Student: What surface does this nanobody cover on its target, a DUF86 domain-containing protein? The sequences are each numbered sequentially, without antibody numbering.

Target: MIKRYTEDYLRDIEEAIRLAVEFTEGMNFEAFCQDKKTIFAVTRAIQIIGEAVKKIPDYTRQEYPQVPWKEIAKMRDKVTHQYFSVKLNVVWDTVKQDLPFLSSLITTILVDFTNSSENNKNY

Starting binder: QLQLVESGGGLVQAGGSLRLSCTASGSAYYMGWFRQGPGKEREFVAYIYVSSGSTYYADSVKGRFTISRDNAKNTLYLQMNSLKSEDTAVYYCAAILEPGTLPRVWGKGTRVTVSS

Folding the sequences together gives this model.
Amino acid sequence: MIKRYTEDYLRDIEEAIRLAVEFTEGMNFEAFCQDKKTIFAVTRAIQIIGEAVKKIPDYTRQEYPQVPWKEIAKMRDKVTHQYFSVKLNVVWDTVKQDLPFLSSLITTILVDFTNSSENNKNY
Amino acid sequence: QLQLVESGGGLVQAGGSLRLSCTASGSAYYMGWFRQGPGKEREFVAYIYVSSGSTYYADSVKGRFTISRDNAKNTLYLQMNSLKSEDTAVYYCAAILEPGTLPRVWGKGTRVTVSS
């Protein structure tokens, strides 16, 4: 079994954000509400984000206090917590307002990890 | 509740520059800008982390827009350079008041129109 590192979970988060934003591109809220396939895909992407962030170790979280780690972890609960009760406006607002901002935060961390890995490998 | 008052919007020609201001009645952890273009949803533009001054930008504005803050005046700025017609929107100041939360407070907006 291949061990997964912090960078792998960060990449999972970034990819899930990118997919959720891409899946809703060109839509308005009304169209989103009528597209069950997209709703499922976006909801799953948000679940992946919340699951992966729980795998980020405390020492990494302490290095990046500007990241709202607890709210990201709770993101899954807000969109899938109730049986058959998904608040589509909450999902939509998360994707359109929150995910692009969170993407830029996560990308900052990934750049730091990539630079460290490349420097070690190139020396 | 924190109040946010935007100013500085107006009509500007493509390629031009404009600076938006947002005065806050209190403190926040993040302050930033969103925008809503005609027939579009409100979208993220930029945030500044008040504690460190670290800045975060949407890809569509990187290299053209600069967010900054004057601590003494409790005023947030958005310097918009190399404006395009796509930048036409109502620009909203936004704030995150508590660590670990997402944006919850909005200003009323200021309109920017970029003519070709």

Tutor: A mostly helical patch, including Trp92 to Thr108, plus the Pro65 to Pro68 loop and the helix following it. Every structure and binding effect we discuss is computed, not measured.

Student: We begin with binder Tyr49, in CDR2, which rests against target Gln66. Is Y49D harmful or helpful to the complex?

Tutor: Very harmful, in the prediction. No reliable binding pose emerges, perhaps because the short aspartate holds its charge in an awkward spot. The starting design remains the parent, our best so far.

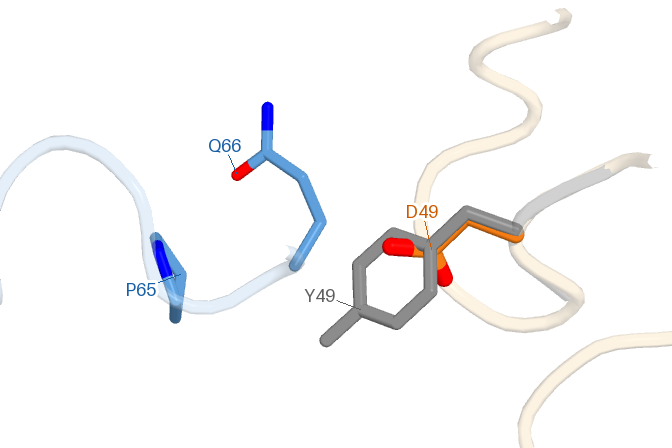
Y49D beside target Pro65 and Gln66, with the old side chain gray, the new one orange and target residues blue. The close-ups each come from a single predicted structure, whose polar contacts are dashed; a bond that most other predictions lack is treated as absent in the text.

Student: Binder Pro103, in CDR3, makes no steady target contact. What does P103D do to binding?

Tutor: It strengthens predicted binding and is kept. Aspartate makes no steady contact either, while binder Tyr56 gains packing against target Phe101 and loses its hydrogen bond to Gln66. These contacts don't clearly explain the gain.

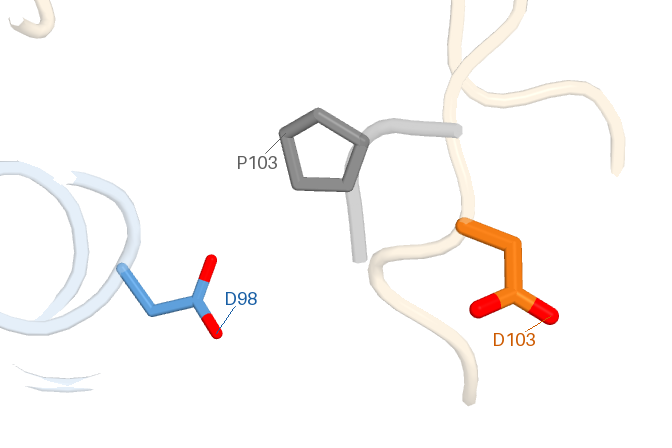
P103D with target Asp98.

Student: Binder Leu102 nestles among target Pro68, Glu71, Asp98, Phe101 and Leu102. I'm curious whether L102Y holds the target more firmly than the parent does.

Tutor: No, far less firmly, as modelled. No convincing pose remains, suggesting that the bulky ring fits this pocket poorly. Leucine stays.

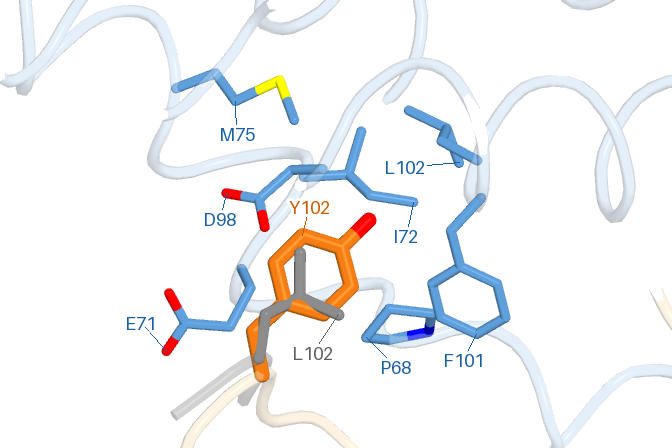
L102Y among target Pro68, Glu71, Ile72, Met75, Asp98, Phe101 and Leu102.

Student: Back to binder Tyr49, against target Gln66. Does Y49E enhance binding?

Tutor: No, predicted binding is about the same, so the parent stands. Glutamate only grazes Gln66. Binder Glu41 gains contact with target Phe29, and binder Phe44 a backbone hydrogen bond with Lys96. Binder Tyr29 loses its bond to target Pro65, and the two Leu102 residues part. The ring seems dispensable, and glutamate's extra reach may place the charge better than aspartate can.

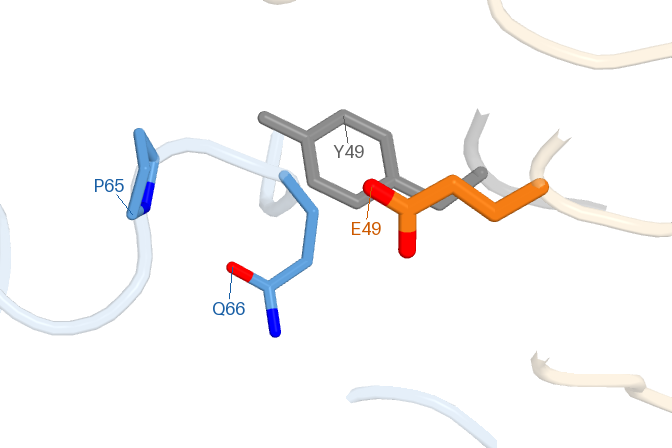
Y49E beside target Pro65 and Gln66.

Student: Consider T101Y, at a CDR3 threonine that just brushes target Pro68 and Glu71. Does it raise, lower or preserve binding?

Tutor: It raises predicted binding and joins the parent. The tyrosine lies against target Lys70. New hydrogen bonds link binder Tyr29 to target Val67's backbone, binder Gly100's backbone to Lys70's, and binder Leu102's backbone to Glu71. The ring may help seat the whole loop.

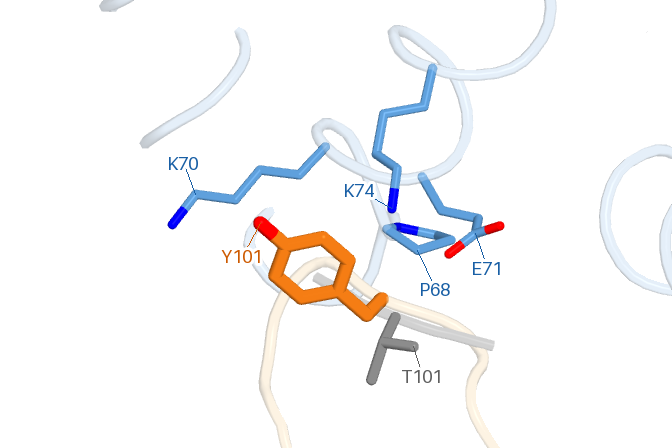
T101Y with target Pro68, Lys70, Glu71 and Lys74.

Student: Binder Leu102 now has that bond as well as its pocket contacts. True or false: L102V makes a weaker binder.

Tutor: True, it is predicted to be much weaker, and is dropped. No dependable pose is found; valine is probably too short to fill the pocket.

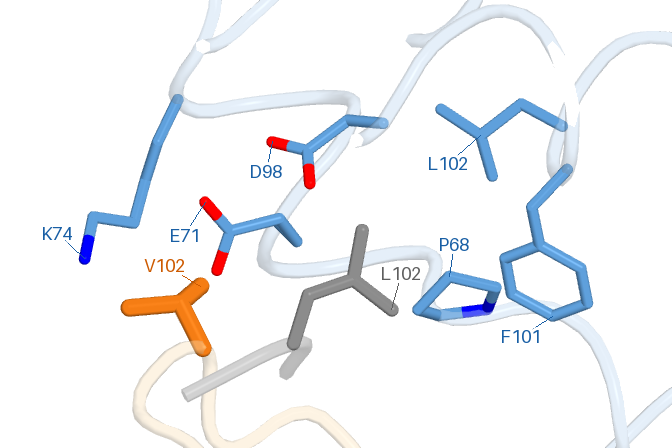
L102V laid onto the parent's pose, with target Pro68, Glu71, Lys74, Asp98, Phe101 and Leu102.

Student: Binder Arg104, also in CDR3, forms a salt bridge with target Asp98. Is R104M harmful or helpful?

Tutor: Severely harmful, as computed, so it is discarded. The complex has no trustworthy pose, plausibly because methionine offers length without the positive charge that pairs with Asp98.

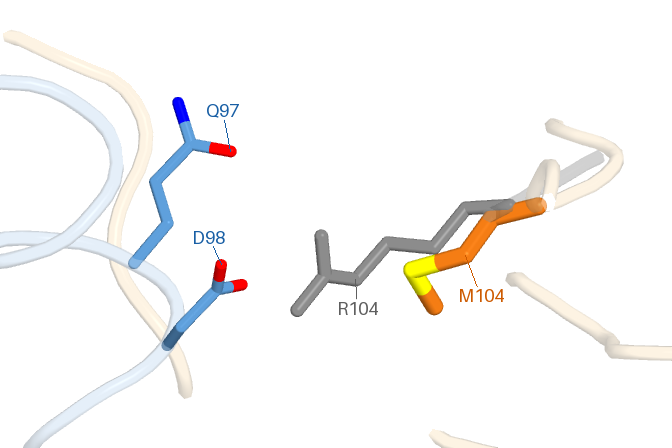
R104M laid onto the parent's pose, with target Gln97 and Asp98.

Student: Binder Gly100 hydrogen-bonds backbone to backbone with target Lys70 and Glu71. What does G100N do?

Tutor: It greatly weakens predicted binding, so glycine stays. Asparagine touches Lys70, but both bonds vanish. Binder Tyr29, Tyr101 and Leu102 also lose their respective links to target Val67, Lys70 and Glu71 gained with T101Y. A side chain may prevent the loop's close approach.

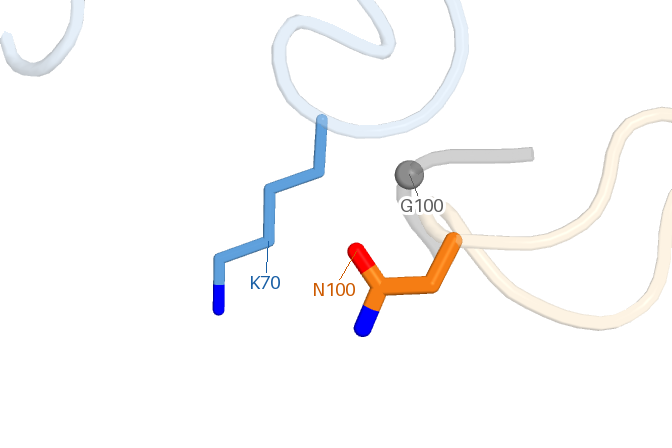
G100N with target Lys70, the parent laid onto the new pose.

Student: This round repeats Y49D on the current parent, whose Tyr49 still meets target Gln66. Is the target held more firmly?

Tutor: No, far less firmly in the prediction, and the parent is unchanged. Again there is no reliable pose, so the CDR3 substitutions apparently cannot compensate.

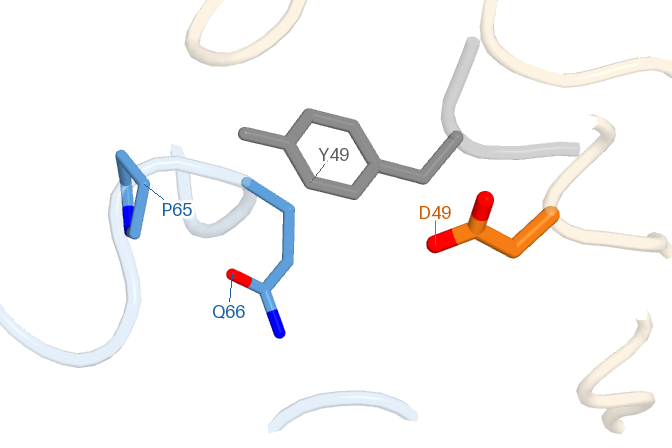
Y49D with target Pro65 and Gln66.

Student: Does G100D, replacing the glycine bonded to target Lys70 and Glu71, enhance binding?

Tutor: No, it sharply reduces modelled binding and is set aside. Aspartate keeps the Glu71 bond and touches Lys70, but the Lys70 backbone bond goes, as does binder Tyr29's bond to target Val67. The loop may again be displaced.

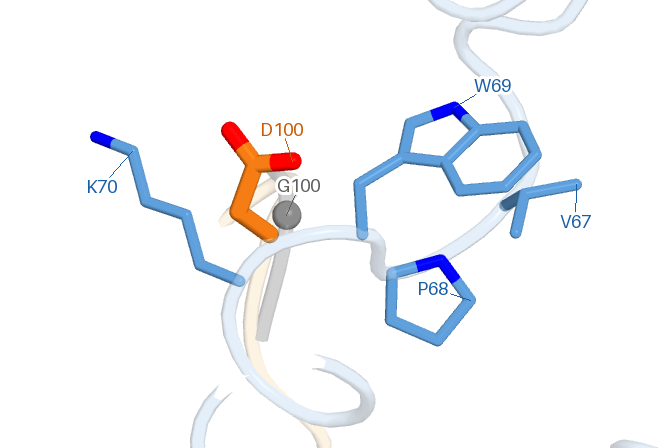
G100D with target Val67, Pro68, Trp69 and Lys70.

Student: Consider G100S, a smaller side chain at that same backbone contact. Does it raise, lower or preserve binding?

Tutor: It lowers predicted binding greatly, so the parent stands. Serine loses both bonds and only skims target Glu71. Binder Tyr101 shifts from target Lys70 to Asp98, binder Leu102 leaves Pro68, and binder Tyr29 loses its Val67 bond, although binder Tyr56 regains its Gln66 bond. Perhaps the loop needs a backbone shape that only glycine adopts easily.

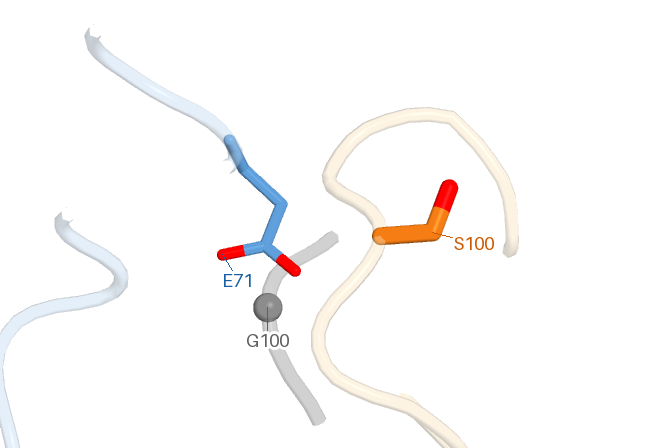
G100S with target Glu71, the parent laid onto the new pose.

Student: Binder Arg104 still pairs with target Asp98. True or false: R104K makes a weaker binder.

Tutor: False, it is predicted to be stronger and becomes the parent. Lysine keeps the salt bridge, which, alongside the methionine result, suggests that charge matters. The contacts don't explain its advantage over arginine.

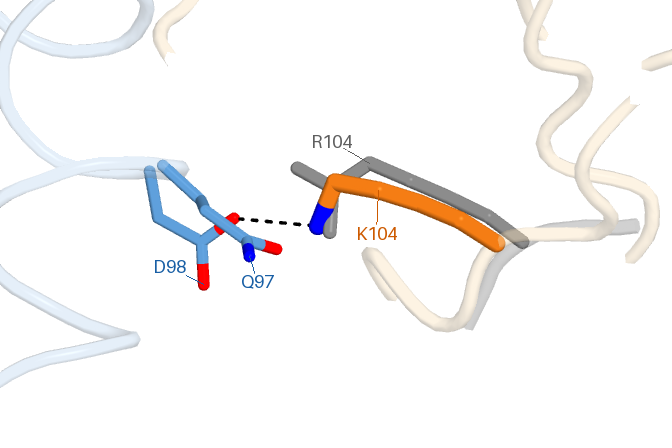
R104K with target Gln97 and Asp98.

Student: Binder Tyr47, at the edge of CDR2, leans on target Phe101. Is Y47I harmful or helpful?

Tutor: Very harmful, by prediction, and it is not kept. Isoleucine still meets Phe101, but binder Tyr56 no longer does, and binder Tyr29 loses its bonds to target Gln66 and Val67. Binder Glu41 and Phe44 gain links to target Phe29 and Lys96. Swapping a flat ring for a branched chain may tilt the binder.

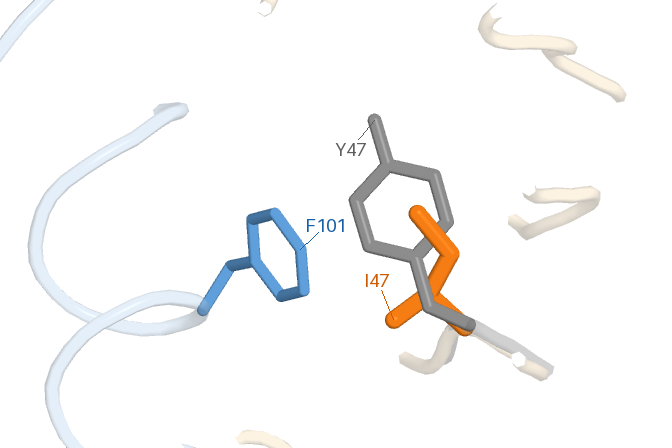
Y47I with target Phe101.

Student: What does G100Y do, putting a ring where the binder's backbone bonds to target Lys70 and Glu71?

Tutor: It weakens computed binding markedly, so glycine remains. Tyrosine touches Lys70 but loses both bonds and the same neighbouring contacts as asparagine did. Side-chain packing seems a poor replacement for backbone pairing here.

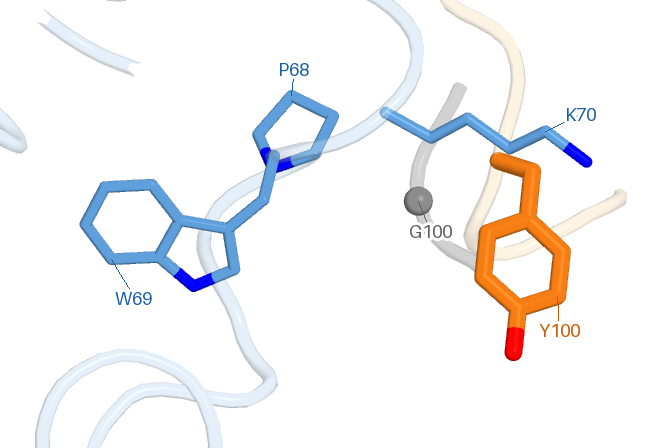
G100Y with target Pro68, Trp69 and Lys70.

Student: Binder Tyr56, just past the CDR2 loop, covers target Phe101, Ser104 and Leu105. I wonder whether Y56A grips more firmly than the parent.

Tutor: No, the expected grip is far weaker, and tyrosine stays. No credible pose appears, probably because a methyl group cannot cover that helix face.

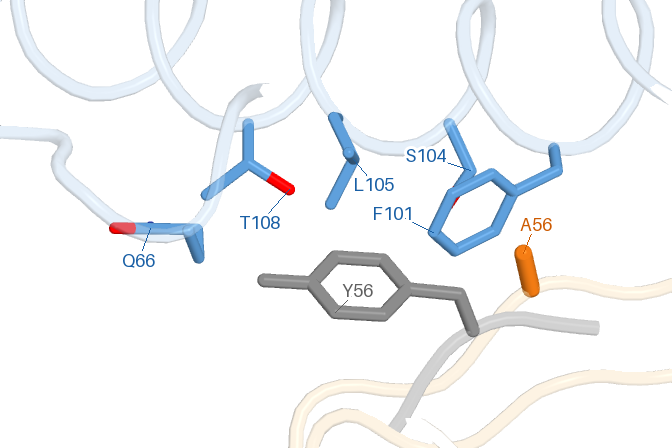
Y56A with target Gln66, Phe101, Ser104, Leu105 and Thr108.

Student: Binder Tyr30, in CDR1, contacts target Gln66 and Phe101 and hydrogen-bonds to Gln66's backbone. Does Y30A enhance binding?

Tutor: No, it reduces predicted binding steeply and is rejected. The pose becomes uncertain, likely because alanine removes both the packing ring and the bonding hydroxyl.

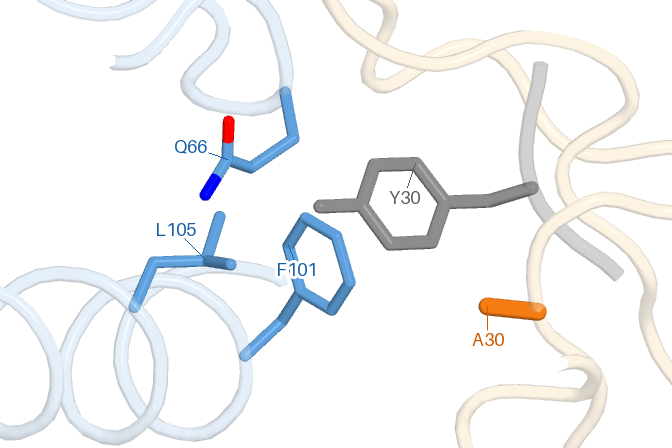
Y30A with target Gln66, Phe101 and Leu105.

Student: Which design is best overall?

Tutor: The one carrying P103D, T101Y and R104K, predicted to bind far better than the start, with a confidently modelled interface.

Its sequence: QLQLVESGGGLVQAGGSLRLSCTASGSAYYMGWFRQGPGKEREFVAYIYVSSGSTYYADSVKGRFTISRDNAKNTLYLQMNSLKSEDTAVYYCAAILEPGYLDKVWGKGTRVTVSS

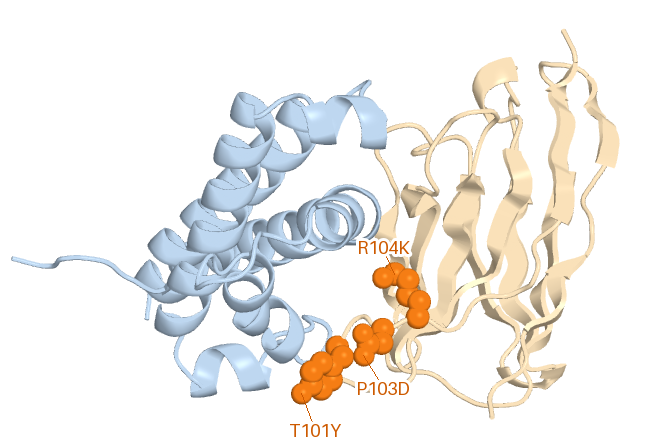
The final complex, target pale blue and binder pale orange, with the side chains changed by T101Y, P103D and R104K as orange spheres.

Student: So what does this target want from a binder?

Tutor: The predictions favor aromatic rings around target Phe101, from binder Tyr30, Tyr47 and Tyr56. In the binder's CDR3, they favor glycine at 100 for backbone pairing, tyrosine at 101 against target Lys70, leucine at 102 in the pocket, and a positive charge at 104, preferably lysine, facing target Asp98. Binder Asp103 is favored for unclear reasons, despite ending near the like charge of target Glu71. Binder Tyr29, Phe34, Glu41 and Phe44 also make contacts, but no substitution tests them.

The predictions argue against giving binder position 100 a side chain, enlarging or shortening the leucine at 102, neutralizing 104 or removing those rings. At binder position 49, they tolerate tyrosine or glutamate and strongly disfavor aspartate.